Biochemist: The target is the UPF0102 protein OO016_04365 from Flavobacteriaceae: MGDSYLLGKRGEDAAAKFLQEIGYEIIGRNYRYMKAEIDLIARKGDTLAIVEVKTRTGTPLEKVLDAIHRRKIERLLQAADHFIVSNQLQVNARFDIIWITRDRKGFKLDHIENAFYHF

The starting binder is a nanobody: EVQLLESGGGEVQPGGSLRLSCAASGFTFSFSVLSWYRQAPGKQREWVSTIILSSITHYAESVKGRFTISRDNAKNTLYLQMSSLRAEDTAVYYCARARSPFGVTSESNVDVWGQGTLVTVKP

A model of the two together, with the target as the first chain:
Amino acid sequence: MGDSYLLGKRGEDAAAKFLQEIGYEIIGRNYRYMKAEIDLIARKGDTLAIVEVKTRTGTPLEKVLDAIHRRKIERLLQAADHFIVSNQLQVNARFDIIWITRDRKGFKLDHIENAFYHF
Amino acid sequence: EVQLLESGGGEVQPGGSLRLSCAASGFTFSFSVLSWYRQAPGKQREWVSTIILSSITHYAESVKGRFTISRDNAKNTLYLQMSSLRAEDTAVYYCARARSPFGVTSESNVDVWGQGTLVTVKP
Repeated sequence: MGDSYLLGKRGEDAAAKFLQEIGYEIIGRNYRYMKAEIDLIARKGDTLAIVEVKTRTGTPLEKVLDAIHRRKIERLLQAADHFIVSNQLQVNARFDIIWITRDRKGFKLDHIENAFYHF
Repeated sequence: EVQLLESGGGEVQPGGSLRLSCAASGFTFSFSVLSWYRQAPGKQREWVSTIILSSITHYAESVKGRFTISRDNAKNTLYLQMSSLRAEDTAVYYCARARSPFGVTSESNVDVWGQGTLVTVKP
């Protein structure tokens, strides 16, 4: 429980730092709308990245999460739509996943651009 | 029976404007991912634009700034407002519903096609 929570929090911080290092501005964190929460909202030029940060696991729980991911994705889209409209942004939204894997040397980070558009 | 029916095509002068409409029936329109595609004579069908919800819009680079995708959920209708039309915009335009919000620029993600409407930009 404690390790899982700490990995999640440190993973979000690592993802934010990574995005900043490659030129993104973090303009939202833990943005909530209705029943959805967007982990990170980052902007670079005309691109608005809606980012889900995930801890990589090899357990059967991944199968259970697949059905939950569909409902979560629908809610993320609603939250992203609300964020864009509310802030009157002129952007092209992109949905990304940042996968965090813990190893002996720290975090390994994989950034998957357009993850929701590649199913 | 899911159906998509395009209208509004026709002939137009270069620099002119047209608005295409796509009437939808047989599915829950307001949560669907909707796209426009086009096929010029002798070419493969290409993606033009996609809308998810009200404001999540994407455009092919060749039409950015000239075309606007929109939807009217009360009328179950998708629109494509085309302006500054060029000869290379001549094509049959297709309304399409995507299976999911993922891979929206790929035809393999389309599960329903309309029959198409012809747009001709005259020399």

Where do they meet?

Structural biologist: Nothing here is measured in a lab; structures and outcomes both come from computational prediction. The binder's CDR2 loop lies against a target helix bearing L77, Q78, D81 and I84, while CDR3 reaches target I73, L77, Y117 and F119. Numbering is sequential along each chain, not by an antibody scheme.

Biochemist: What does L53G+V104P do to the starting binder?

Structural biologist: L53 in CDR2 rests against target L77, Q78 and D81, and V104 in CDR3 against target Y117. The pair is predicted to be deleterious, with no reliable placement on the target. Glycine removes a hydrophobic side chain and proline constrains the backbone, so either could be responsible.

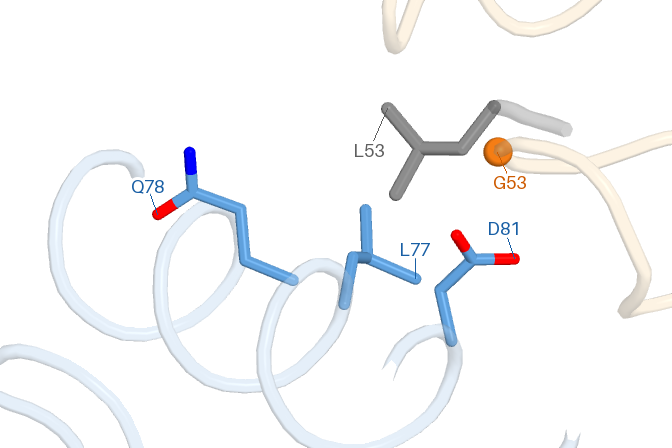
L53G beside target L77, Q78 and D81, with the old side chain gray, the new residue orange and target residues blue. Here and below, any dashes link polar atoms that lie close in one sampled model; the discussion ignores those that don't recur across predictions.

Biochemist: And I56Y+V104T?

Structural biologist: I56 in CDR2 touches target L77, D81 and F95, while V104 meets target Y117. This design comes out far behind the start in the prediction, and its position is uncertain. Tyrosine may be too bulky, or threonine too polar.

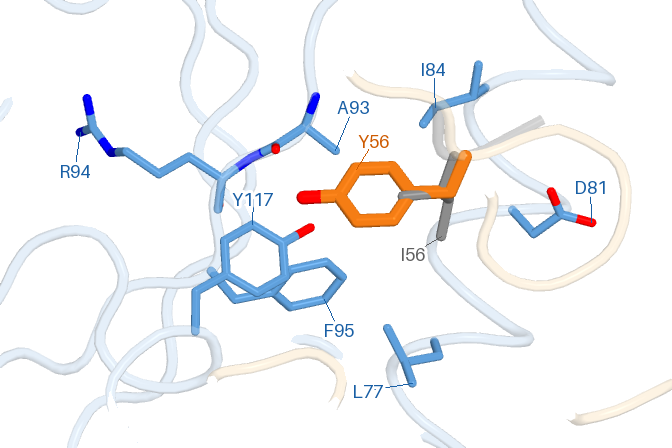
I56Y laid onto the earlier pose, near target L77, D81 and F95.

Biochemist: What about P101W?

Structural biologist: P101 in CDR3 leans on target L77. Tryptophan makes a poorer predicted binder than the start. No dependable pose emerges; the loop may need proline's compact, rigid ring.

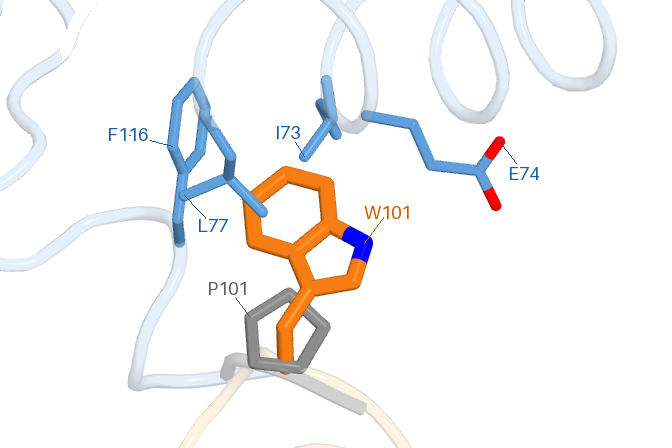
P101W laid onto the earlier pose, near target I73, E74, L77 and F116.

Biochemist: How does S54R fare?

Structural biologist: S54 in CDR2 hydrogen-bonds to target D81 through both backbone and side chain. The swap is predicted to be beneficial, and this design becomes the current lead. Arginine keeps the backbone bond, forms a salt bridge with D81 and lies against target V85. Its positive charge and long side chain probably suit an acid with a hydrophobic neighbor.

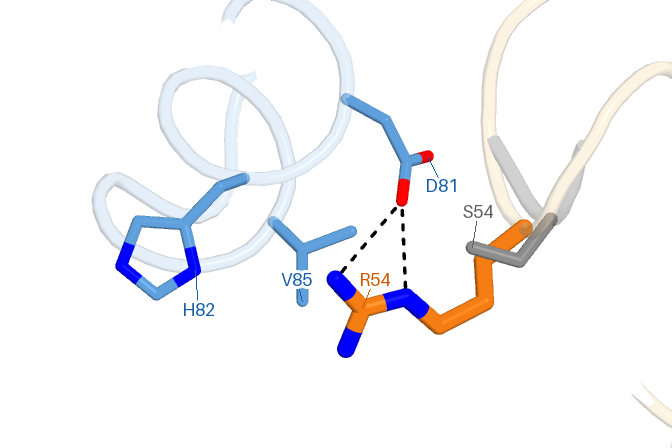
S54R with target D81, H82 and V85.

Biochemist: What happens with I52L on that background?

Structural biologist: I52 in CDR2 contacts target Y117. Leucine is predicted to destabilize the complex greatly. With no trustworthy pose the cause is unclear, but since the two residues are isomers, branching may matter.

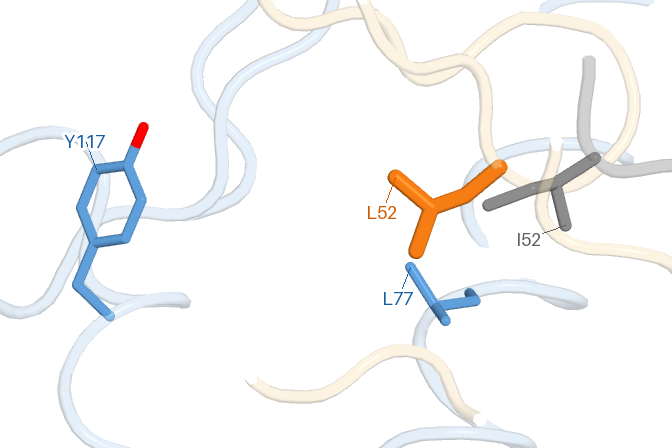
I52L with target L77 and Y117.

Biochemist: And F102E+V104W, in CDR3?

Structural biologist: In the current lead, F102 nestles among target R70, I73, E74 and Y117, and V104 touches target F119. The design is a far poorer predicted binder, without a settled pose. Glutamate would replace an aromatic ring with a negative charge near target E74, and tryptophan may crowd its neighbors; their effects can't be separated.

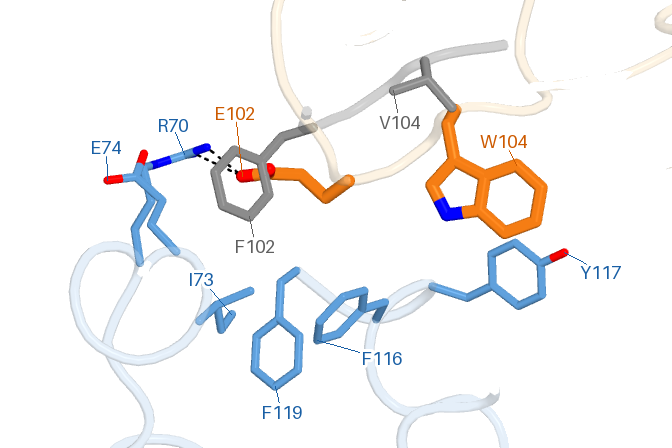
F102E+V104W with target R70, I73, E74, Y117 and F119.

Biochemist: What about T57Y+S100D?

Structural biologist: T57 in CDR2 hydrogen-bonds to target N92, on a strand, and S100 in CDR3 only grazes target R70. The pair comes out ahead in the prediction and joins R54 in the current lead. Y57 rests against N92 and bonds to it through its own backbone, while D100 forms a salt bridge with R70. Either or both could supply the gain.

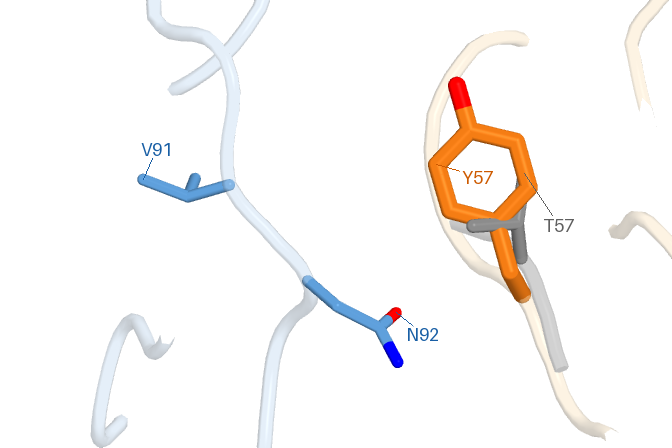
T57Y with target V91 and N92.

Biochemist: Then what does Y57H do?

Structural biologist: It replaces the ring lying against target N92. The swap is predicted to be neutral, so the current lead keeps tyrosine. Histidine hydrogen-bonds to N92, which may make up for the lost packing.

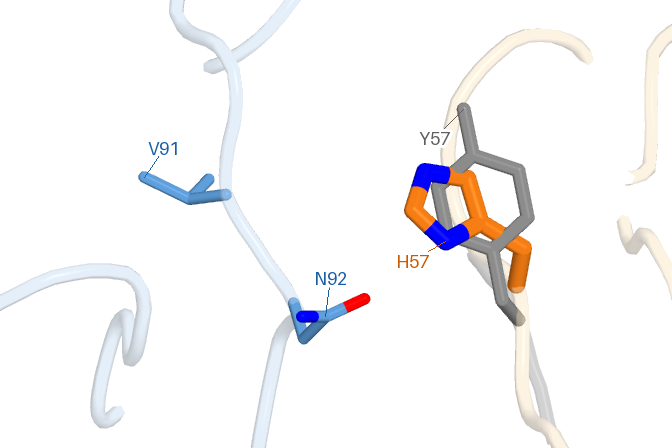
Y57H with target V91 and N92.

Biochemist: How about R54N+S55R?

Structural biologist: Both CDR2 residues bond to target D81, with R54 also touching target V85 and S55 target I84. The pair is predicted to be strongly deleterious, leaving the binding mode unresolved. Asparagine cannot keep the salt bridge, and arginine may not fit where serine sits.

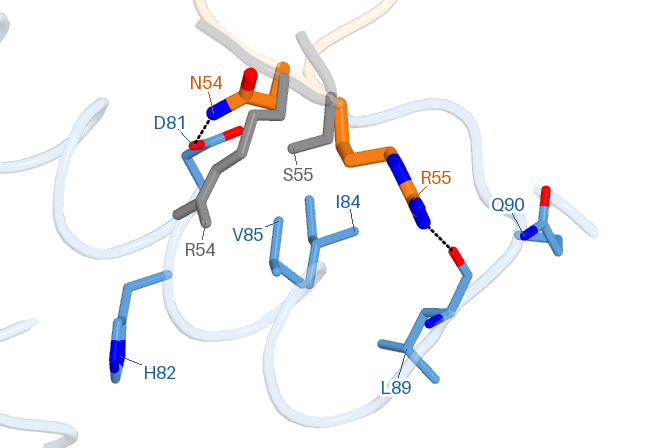
R54N+S55R with target D81, I84 and V85.

Biochemist: And I56T?

Structural biologist: I56 sits against target L77 and D81. Threonine falls far behind the current lead in the prediction. There is no reliable pose to inspect, but a smaller, polar side chain probably covers that leucine poorly.

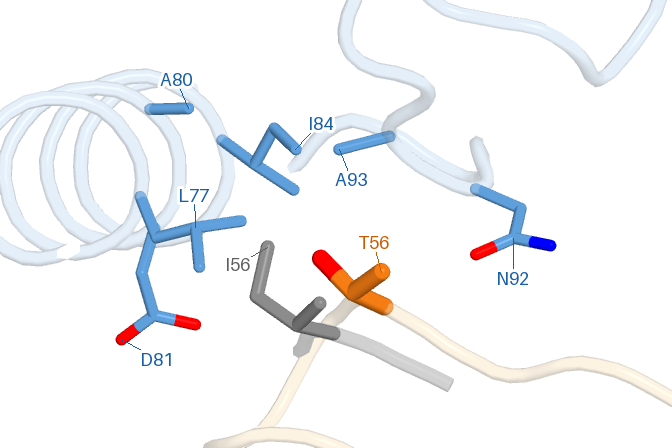
I56T with target L77, A80, D81 and I84.

Biochemist: What of S55M+I56V?

Structural biologist: S55 bonds to target D81 and touches target I84, beside I56 on the same helix. These swaps are predicted to destabilize the complex severely, and no clear arrangement results. Methionine lacks the hydroxyl and valine offers less hydrophobic surface; either might account for it.

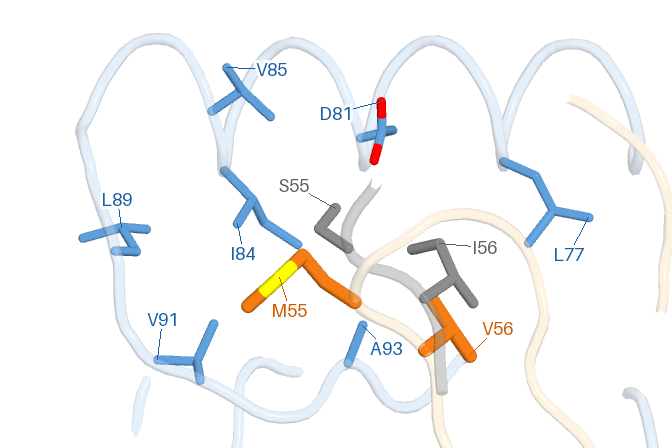
S55M+I56V with target L77, D81 and I84.

Biochemist: Does G103Y change anything?

Structural biologist: G103 in CDR3 just brushes target F119. Tyrosine gives a poorer predicted binder than the current lead. It only skims target R70, so the contacts explain little; glycine's backbone freedom may matter.

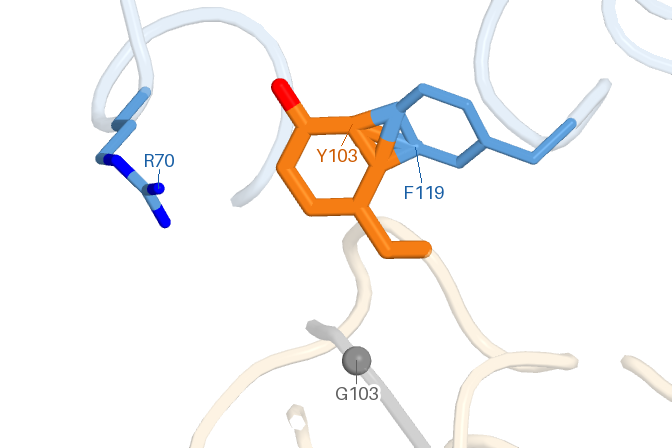
G103Y with target R70 and F119.

Biochemist: And Y57T+H58N?

Structural biologist: Y57 engages target N92, and H58, also in CDR2, lies against target Y117 and F119. The design comes out behind the current lead in the prediction. T57 bonds to the target backbone at V91 and A93, N58 also bonds to that of A93, and binder F102 loses contact with target E74. The new bonds apparently don't repay the lost packing, though this pair alone can't assign blame.

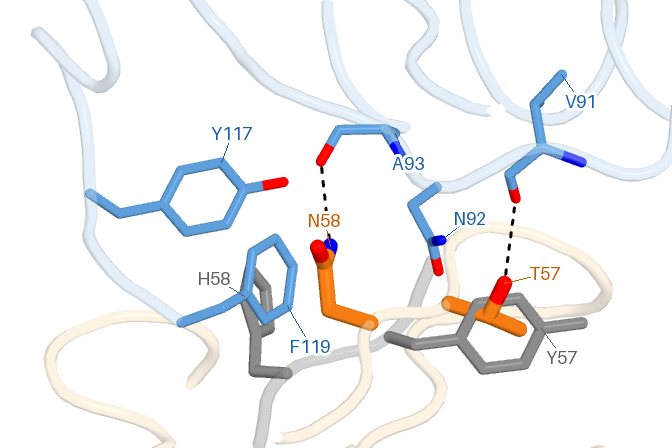
Y57T+H58N with target V91, N92, A93, Y117 and F119.

Biochemist: What happens with L53V+P101Y?

Structural biologist: L53 spans target L77, Q78 and D81; P101 touches target L77, and its backbone bonds to target Y117. The combination is predicted to be highly deleterious. Y101 spreads over target R70, I73, E74, L77 and F116, hydrogen-bonding to E74, but V53 retains only D81. Despite some new packing elsewhere, the binder loses D100's salt bridge and R54's backbone bond, suggesting a shift away from its polar anchors.

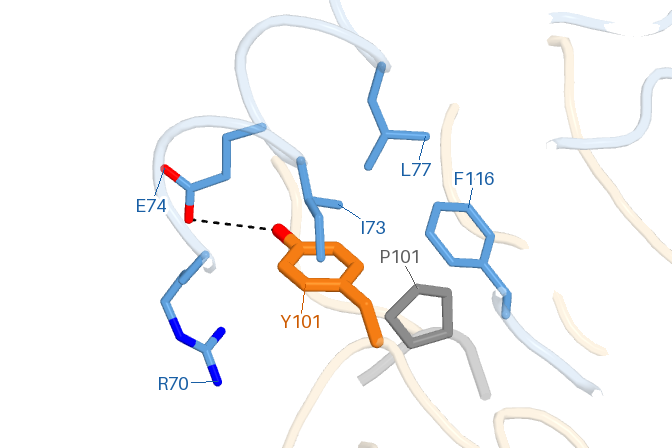
P101Y, with the old binder laid onto the new pose, near target R70, I73, E74 and L77.

Biochemist: How about D100P?

Structural biologist: D100 pairs with target R70. Proline makes a much poorer predicted binder than the current lead. It scarcely reaches target R70 and E74, and although binder I52 and I56 gain contacts, P101 leaves target L77 and F102 leaves R70. Both the missing charge and a reshaped CDR3 could contribute.

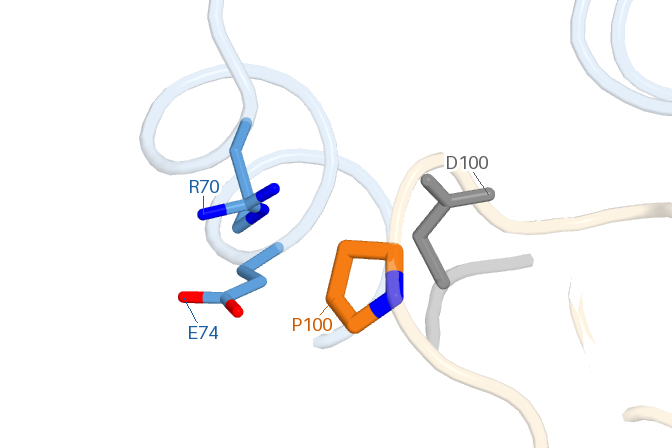
D100P, with the old binder laid onto the new pose, near target R70 and E74.

Biochemist: And S55T?

Structural biologist: S55 hydrogen-bonds to target D81 and abuts target I84. Threonine comes out far behind in the prediction. It keeps those contacts, so they don't explain the drop. Elsewhere, binder I56 loses target D81 and binder T105 loses target F119, hinting that the extra methyl group displaces the binder.

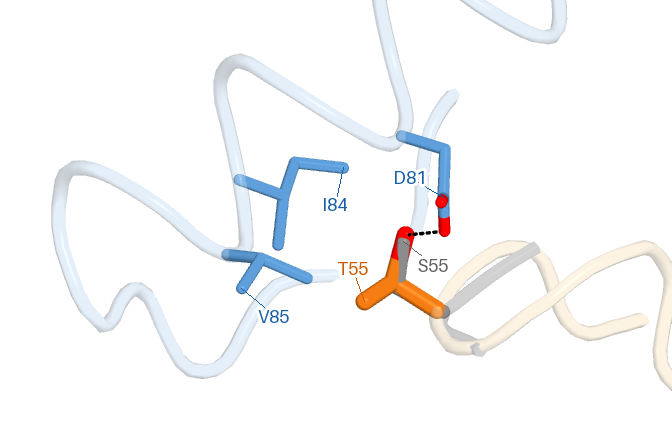
S55T with target D81, I84 and V85.

Biochemist: What does H58N do by itself?

Structural biologist: H58 contacts target Y117 and F119. The swap is predicted to stabilize the complex and enters the current lead. N58 rests against F119 and hydrogen-bonds to its backbone, while binder T50 and I52 also gain contact with it, perhaps because asparagine leaves more room. This suggests Y57T was the liability in Y57T+H58N, at least alongside N58.

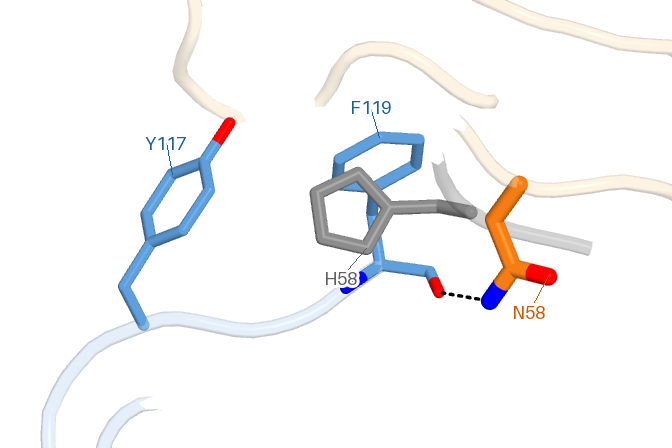
H58N with target Y117 and F119.

Biochemist: Which design ranks highest overall?

Structural biologist: The one carrying S54R+T57Y+H58N+S100D, a far better predicted binder than the start, with a confidently modelled interface: EVQLLESGGGEVQPGGSLRLSCAASGFTFSFSVLSWYRQAPGKQREWVSTIILRSIYNYAESVKGRFTISRDNAKNTLYLQMSSLRAEDTAVYYCARARDPFGVTSESNVDVWGQGTLVTVKP

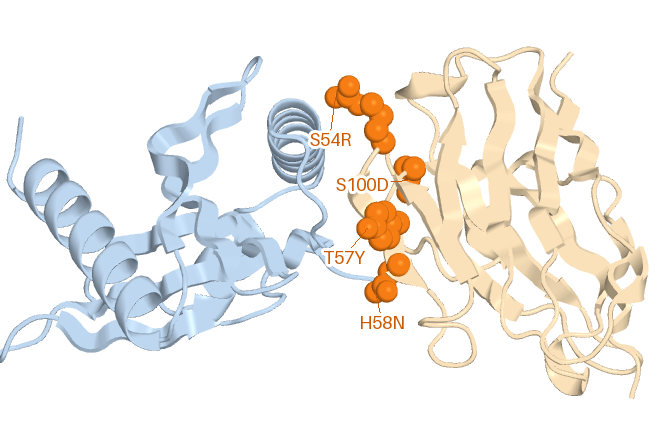
The whole final complex, target pale blue and binder pale orange, with side chains that differ from the start as orange spheres.

Biochemist: So what does this target want from a binder?

Structural biologist: The predictions favor a hydrophobic center flanked by complementary charges. Binder L53, I56 and P101 cover target L77; binder F102 meets target I73 and Y117; and binder W47, T50, I52, N58 and V104 gather around target F119. For target D81, they favor arginine at binder position 54 and a small serine at 55. Aspartate at 100 suits target R70, tyrosine or histidine at 57 suits target N92, and asparagine at 58 reaches the target backbone.

They disfavor polarity at binder position 56, proline at 100 and large aromatic rings at 101 or 103. Even conservative swaps such as I52L and S55T carry large predicted penalties, so side-chain shape appears to matter as much as chemical class.